The target was a DUF1203 domain-containing protein from an unclassified Sphingomonas: MAFRILGLDPAPFRPLFRLSQNELVACGARRCIVDAMPGYPDRIALRDLAVGETAILINYTHQPADTAYRASHAIFVGETSSHRADMVDAIPEALRRRPISLRAFDGRGEMTDAALSDGAVLQAAIERLFADPAVAYLHAHYAVRGCYAARIERATADLLNDGAD

The starting binder was a nanobody of 116 residues: EVQLVESGGGLVQAGGSLRLFCAASGFTVSNYNMAWLRQAPGKRREWVALILDIGVTVYADSVKDRFTISRDNAKNTVSLQMNSLKPEDTAIYFCARQFNARYDLWGQGTQVTVSS

This is the structural model for those sequences.
């Protein structure tokens, strides 16, 4: 079975880079200049930001469902990340470098299963979790600090169809 | 059961104003980023405005300073105030909920027609 790993939509974050430091603080955010590589995994392009790049640290509600699993966490988003990651049957480098906590959710936002995996071999854990038809999507978290990293879905026939045979 | 229902569309002369409303049921709008998108005849659906769960608002360049997105948490609604309307604003307007990388819930749409 095929899977798809998705970064965040950059559109909501672009205006934040035009804000002053005081305005960012009012949104619960702050600007950072990247000072280490790796160390600043961007959630839009799912890459490690390079030294000297500008990032914003902001609290992001990655699980907004009205369940006990509603959750948010701090994430980095990079100023130059203009296109979100959308990778079929491939693991983005930022995930491959790190231990990953996978969390499996049904369509109501209830967690049905979880797995801890080295990012370099994440595919096997993804496929195992998706063997359960009740699982609607997965969230990947960087296991050490627990931060949301990415959404993972089954690749649908619509994505693999129409000339892809 | 979750749903979004738009209202407030109609016919208006260029330079006029309309206010669109989006009523949400089955979930709390303030937990999500909420958006307005539009689709003109024969064109792809395009993003218009977004209000983040933290209250920050974001606009497409084509509507900036003319449109205002807002949220009423007590009524669980999102609205779009559209001023200085132009014929190119003619479209079906959709309210949508954003979850991660996806607009995962859509209203049926409301027609806005701006006559020259």
């Amino acid at each position: 079975m095929a899977f798809r790993i998705l970064g965040l939509d950059p559109a909501p974050f672009r205006p934040l880079f035009r804000l002053s430091q005081n305005e960012l603080v009012a949104c619960g955010a702050r600007r950072c200049i990247v000072d280490a590589m790796p160390g600043y995994p961007d959630r839009i392009a799912l890459r490690d930001l390079a030294v000297g790049e500008t990032a914003i640290l902001i609290n992001y509600t990655h699980q907004p469902a009205d369940t006990a699993y509603r959750a948010s966490h701090a994430i980095f988003v990079g100023e130059t990340s203009s296109h979100r990651a959308d990778m079929v049957d491939a693991i983005p480098e930022a995930l491959r470098r790190r231990p990953i906590s996978l969390r499996a959710f049904d369509g109501r936002g209830e967690m049905t299963d979880a797995a801890l995996s080295d990012g370099a071999v994440l595919q096997a854990a993804i496929e195992r979790l998706f063997a359960d038809p009740a699982v609607a999507y997965l969230h990947a978290h960087y296991a050490v600090r627990g931060c949301y990293a990415a959404r993972i879905e089954r690749a649908t026939a619509d994505l693999l169809n129409d000339g892809a045979d | 059961e979750v749903q979004l229902v738009e209202s407030g569309g109609g016919l208006v002369q260029a330079g006029g104003s309309l206010r669109l409303f989006c009523a949400a049921s089955g979930f709390t709008v303030s937990n999500y980023n909420m958006a307005w998108l539009r689709q003109a005849p024969g064109k792809r659906r395009e993003w218009v405005a977004l209000i983040l769960d933290i209250g920050v608002t974001v606009y497409a360049d084509s509507v900036k300073d003319r449109f205002t997105i807002s949220r009423d948490n007590a009524k669980n609604t999102v609205s779009l105030q559209m001023n200085s309307l132009k014929p190119e604003d003619t479209a079906i307007y959709f309210c949508a909920r954003q979850f991660n990388a996806r607009y995962d819930l859509w209203g049926q749409g409301t027609q806005v027609t701006v006559s020259s």

Numbering runs sequentially along each chain, not by an antibody scheme. All structures and binding outcomes were computed from models, not measured.

The site offered nonpolar surface at target Pro12, Pro15 and Cys27, which met the binder's CDR2. CDR1 lay against a target loop bearing Pro64 and Asp66, while CDR3 reached strand residues including Leu6, Tyr137, His139 and Arg151.

The first trial put aspartate in place of Asn31 and isoleucine in place of Tyr32. Both original CDR1 residues rested on target Pro64, and Asn31 hydrogen-bonded to target Asp66. The predicted effect on binding was unfavorable, and the starting design remained the current lead. The variant had no reliable pose. Repulsion from Asp66 or loss of a ring against proline may have contributed.

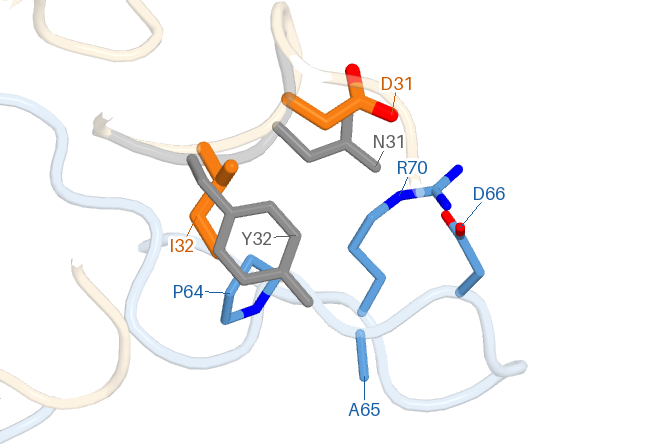
Aspartate 31 and isoleucine 32, laid onto the earlier pose near target Pro64 and Asp66, with old side chains gray, new ones orange and target residues blue. The close-ups each come from a single predicted structure, whose polar contacts are dashed; some don't hold up in repeat predictions, and the text doesn't count them.

The second trial put phenylalanine in place of Leu50, a CDR2 residue touching target Pro12. This raised predicted affinity greatly, and the variant became the current lead. Phe50 covered both Ala11 and Pro12 of the target, probably fitting that helical surface better with its broad face. Binder Asp53 also gained a hydrogen bond to the backbone of target Thr61, although binder Lys64 came near the like-charged target Arg18.

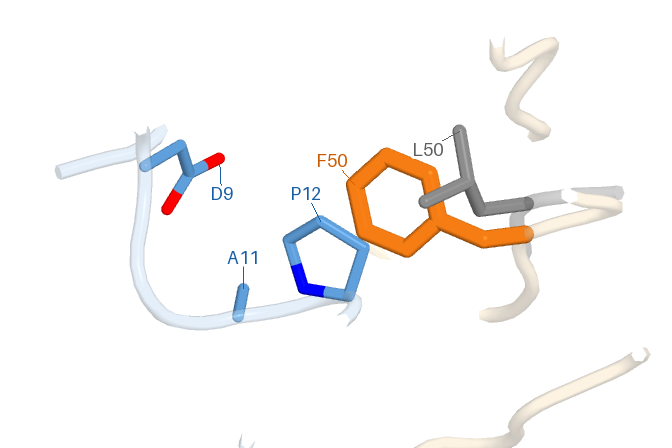
Phenylalanine in place of Leu50, beside target Asp9, Ala11 and Pro12.

The third trial combined asparagine in place of Leu52 with proline in place of Phe99. Leu52, in CDR2, grazed target Pro12, Phe13, Leu16 and Ile58; Phe99, in CDR3, lay against target Pro64, Tyr137 and His139. With both mutations, binding was expected to be far poorer. No dependable pose emerged. Plausible causes were a polar amide in a hydrophobic patch, the missing ring, or proline's constraint on the loop.

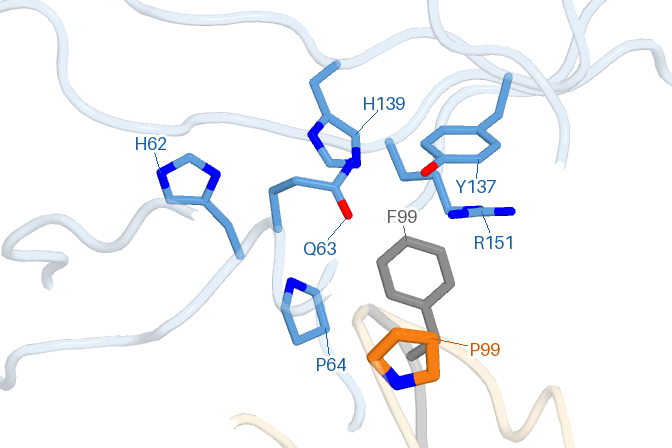
Proline in place of Phe99, near target Pro64, Tyr137 and His139.

The fourth trial put phenylalanine in place of Asn31, which touched target Pro64 and hydrogen-bonded to its backbone and to target Asp66. This yielded a binder predicted to grip less firmly than the current lead. The ring met target Pro64 and Arg70, but both hydrogen bonds vanished, as did one from binder Thr28 to Asp66. Added packing apparently could not repay the polar losses.

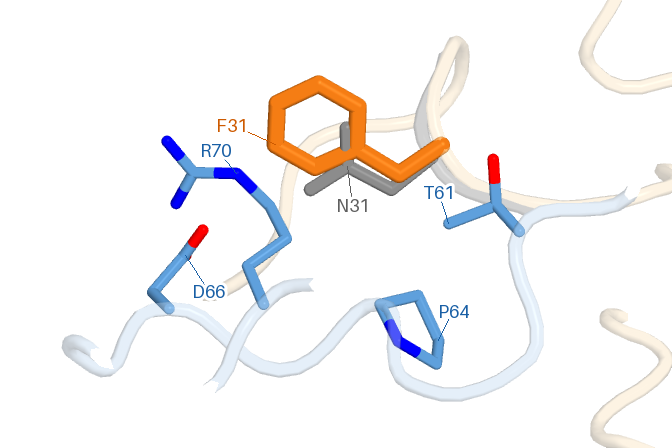
Phenylalanine in place of Asn31, near target Pro64, Asp66 and Arg70.

The fifth trial concerned tyrosine in place of Phe99, the ring against target Pro64, Tyr137 and His139. Relative to the current lead, computed affinity was sharply lowered. The variant could not be placed with confidence. Since tyrosine adds only a hydroxyl, the site may have lacked room or a hydrogen-bonding partner for it.

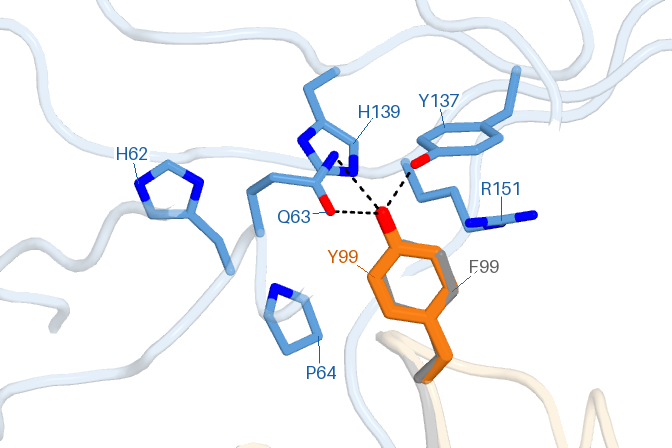
Tyrosine in place of Phe99, near target Pro64, Tyr137 and His139.

The sixth trial put serine in place of Asn100 and glycine in place of Ala101, both in CDR3. Asn100 hydrogen-bonded to target Tyr60, His139, Arg151 and the His62 backbone; Ala101 touched target Leu6 and bonded through its backbone to target Arg84. The predicted effect was favorable, and both mutations were carried forward. Ser100 rested on Arg151 without the former hydrogen bonds, and Gly101 kept only the Arg84 bond. These contacts did not explain the gain, though a smaller, more flexible segment may have relieved strain.

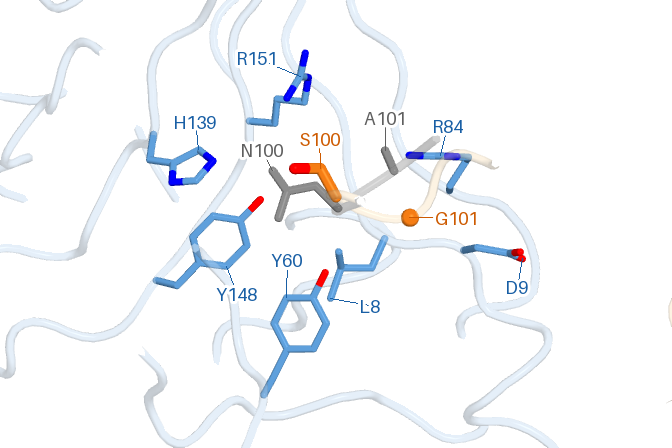
Serine in place of Asn100 and glycine in place of Ala101, near target Tyr60, Arg84, His139 and Arg151.

The seventh trial put arginine in place of Tyr103, a CDR3 residue that only brushed target Asp9. This lowered predicted affinity greatly. Yet Arg103 formed salt bridges with target Asp9 and Asp165 and bonded to the backbone of target Ala164. Elsewhere some packing was gained, but binder Asp53 lost packing against target Thr61, and binder Asp61 its salt bridge with target Arg18. The new ion pairs perhaps failed to offset desolvation and this rearrangement.

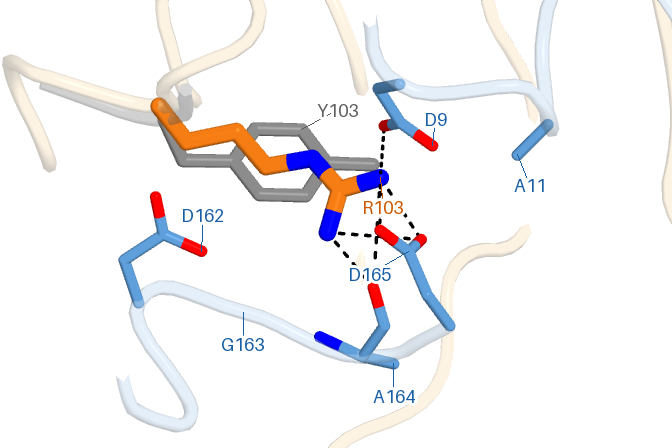
Arginine in place of Tyr103, near target Asp9, Ala164 and Asp165.

The eighth trial paired isoleucine in place of Tyr32, which lay on target Pro64, with histidine in place of Tyr103, at the edge of target Asp9. With these changes, binding was expected to be much poorer. No trustworthy pose showed which tyrosine was missed more.

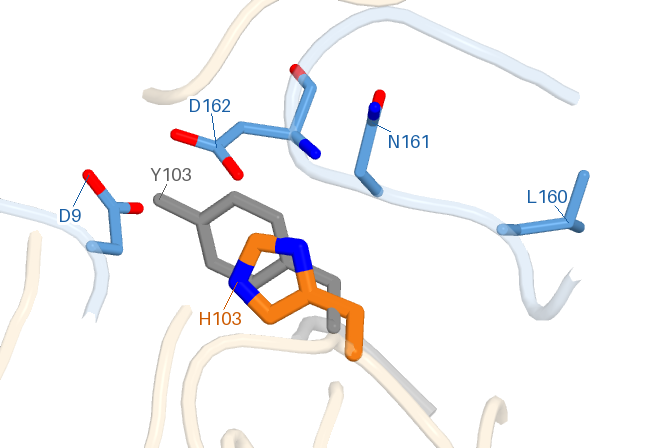
Histidine in place of Tyr103, near target Asp9, Leu160 and Asp162.

The ninth trial put glycine in place of Ser100, which touched target Arg151, and proline in place of Arg102. That CDR3 arginine lay on target Leu6 and paired with target Glu153, close to the like charges of target Arg4 and Arg151. The resulting binder was predicted to hold far less firmly. Gly100 made only glancing contacts, and Pro102 kept Leu6 but lost the salt bridge. Altered backbone preferences may have unsettled the loop.

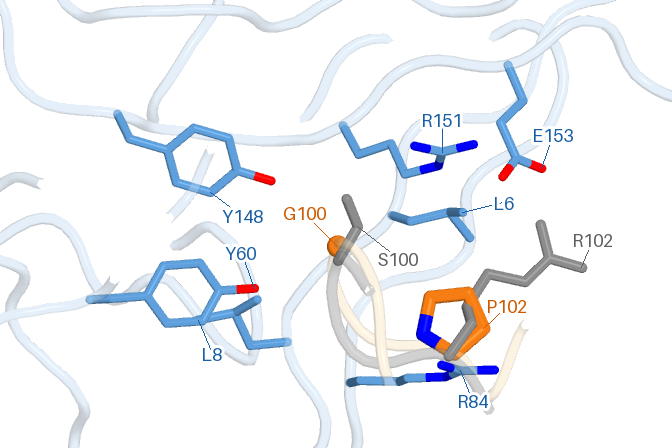
Glycine in place of Ser100 and proline in place of Arg102, near target Leu6, Arg151 and Glu153.

The tenth trial concerned tryptophan in place of Phe50, which covered target Ala11 and Pro12, and leucine in place of Tyr103, which skimmed target Asp9. Against the current lead, computed affinity fell steeply. The pose was uncertain. The indole may have been too large, but losing Tyr103 could equally have been responsible.

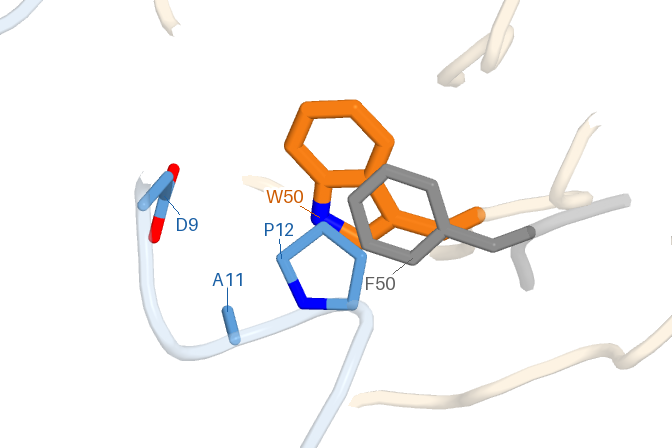
Tryptophan in place of Phe50, beside target Asp9, Ala11 and Pro12.

The eleventh trial put glutamine in place of Tyr32, the CDR1 ring on target Pro64. The predicted effect was strongly unfavorable. No reliable pose was found, as with both variants carrying isoleucine here, suggesting that an aromatic face against the proline helped seat the binder.

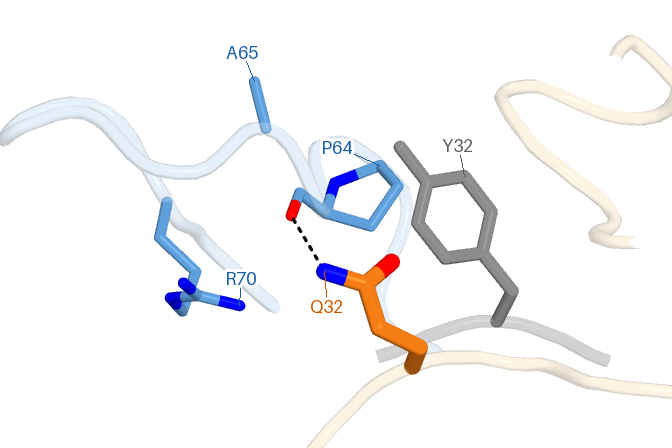
Glutamine in place of Tyr32, near target Pro64, Ala65 and Arg70.

The twelfth trial put glutamine in place of Tyr59, a CDR2 residue that scarcely reached target Pro15. This left predicted affinity about unchanged, and the mutation was not kept. Gln59 made no lasting target contact, consistent with a peripheral position.

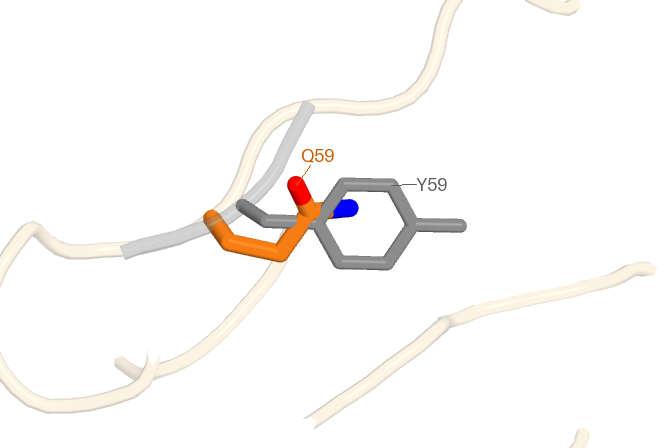
Glutamine in place of Tyr59, with no target residue near enough to draw.

The thirteenth trial put isoleucine in place of Asn33, a CDR1 residue in faint contact with target Pro12, Phe13 and Tyr60. With this mutation, binding was expected to be far better, and the variant became the current lead. Ile33 pressed against Pro12 and Tyr60, while binder Leu52 settled onto target Phe13 and binder Gln98 onto target Asp9. A branched hydrocarbon probably suited this nonpolar patch better than an amide.

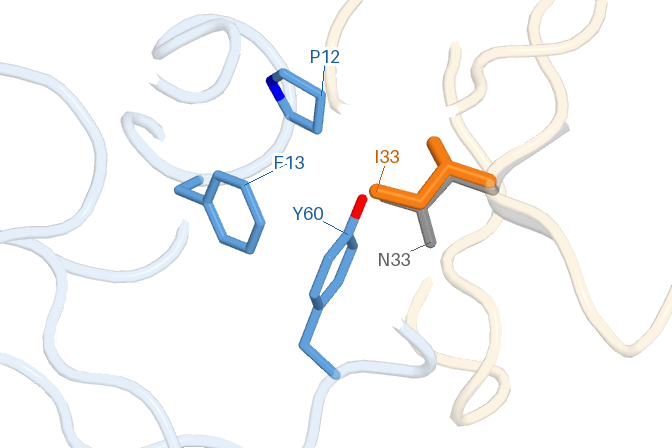
Isoleucine in place of Asn33, beside target Pro12, Phe13 and Tyr60.

The fourteenth trial put histidine in place of Arg102, which touched target Leu6, paired with target Glu153 and bonded to the backbone of target Leu160. This binder was predicted to grip about as firmly as the current lead, which was retained. His102 kept only the Leu6 contact, and binder Tyr103 lost packing against target Ala164. Relief from repulsion by target Arg4 and Arg151 may have balanced the losses.

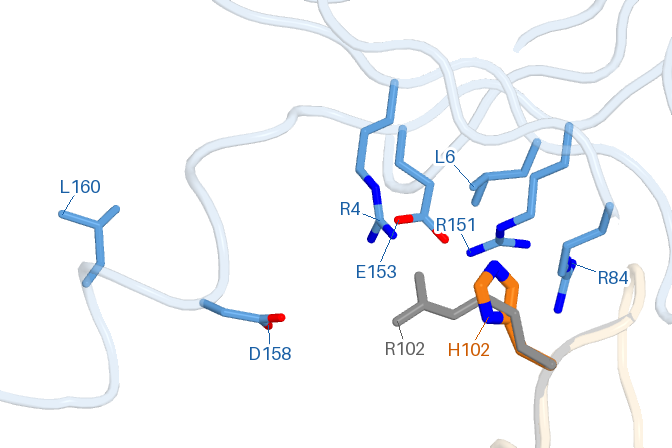
Histidine in place of Arg102, near target Arg4, Leu6, Arg151 and Glu153.

The fifteenth trial concerned leucine in place of Phe50 and alanine in place of Val58. In CDR2, Phe50 covered target Ala11 and Pro12, and Val58 spanned target Pro12 and Pro15. Relative to the current lead, modelled affinity was lowered. Leu50 still reached both partners, but Ala58 kept only Pro15. Binder Asp53 and Ile54 lost contacts with target Thr61 and Asn59, despite gains elsewhere. The smaller side chains probably covered the helix less fully, in keeping with the second trial.

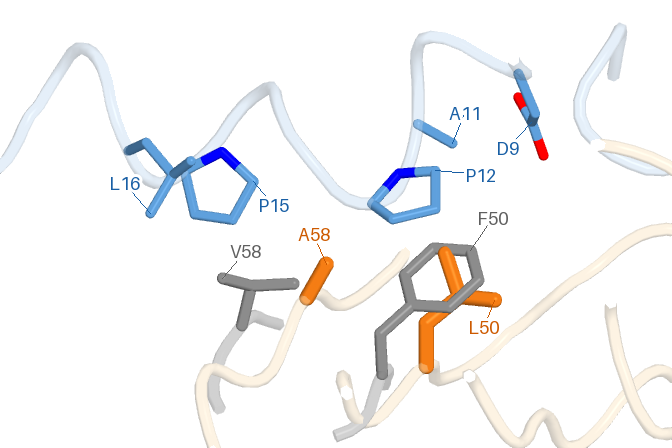
Leucine in place of Phe50 and alanine in place of Val58, near target Ala11, Pro12 and Pro15.

The best design, from the thirteenth trial, carried Ile33, Phe50, Ser100 and Gly101. It had a confidently modelled interface and was predicted to bind far better than the start.

Its sequence was: EVQLVESGGGLVQAGGSLRLFCAASGFTVSNYIMAWLRQAPGKRREWVAFILDIGVTVYADSVKDRFTISRDNAKNTVSLQMNSLKPEDTAIYFCARQFSGRYDLWGQGTQVTVSS

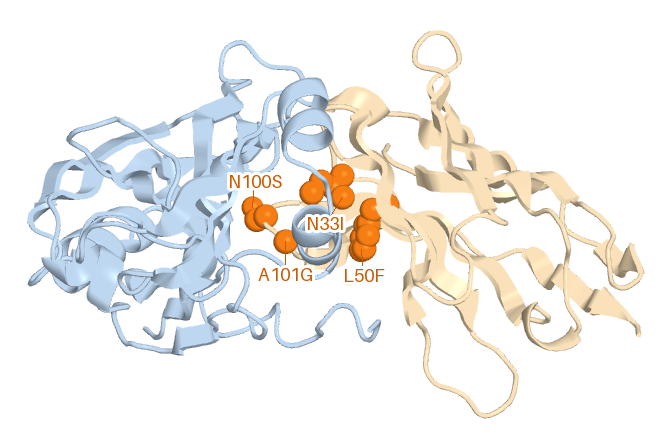
The final complex, with the target pale blue, the binder pale orange and side chains differing from the start as orange spheres.

Against this target, the predictions favored hydrophobic cover around target Pro12, chiefly from binder Ile33 and Phe50, with Leu52 and Val58 alongside. Around target Pro64 they favored the rings of binder Tyr32 and Phe99, with a neutral hydrogen-bonding side chain at binder position 31 facing target Asp66. In the binder's CDR3 they preferred the small Ser100 and Gly101 as a pair, and retention of Tyr103, which finally lay against target Asp162 and Ala164. Binder position 59 tolerated glutamine, and 102 histidine. The predictions disfavored a hydroxyl on Phe99, a bulky ring at 31, arginine at 103 and, although tested only alongside other mutations, proline in CDR3. New salt bridges did not ensure better predicted binding; the largest gains came with closer nonpolar fit.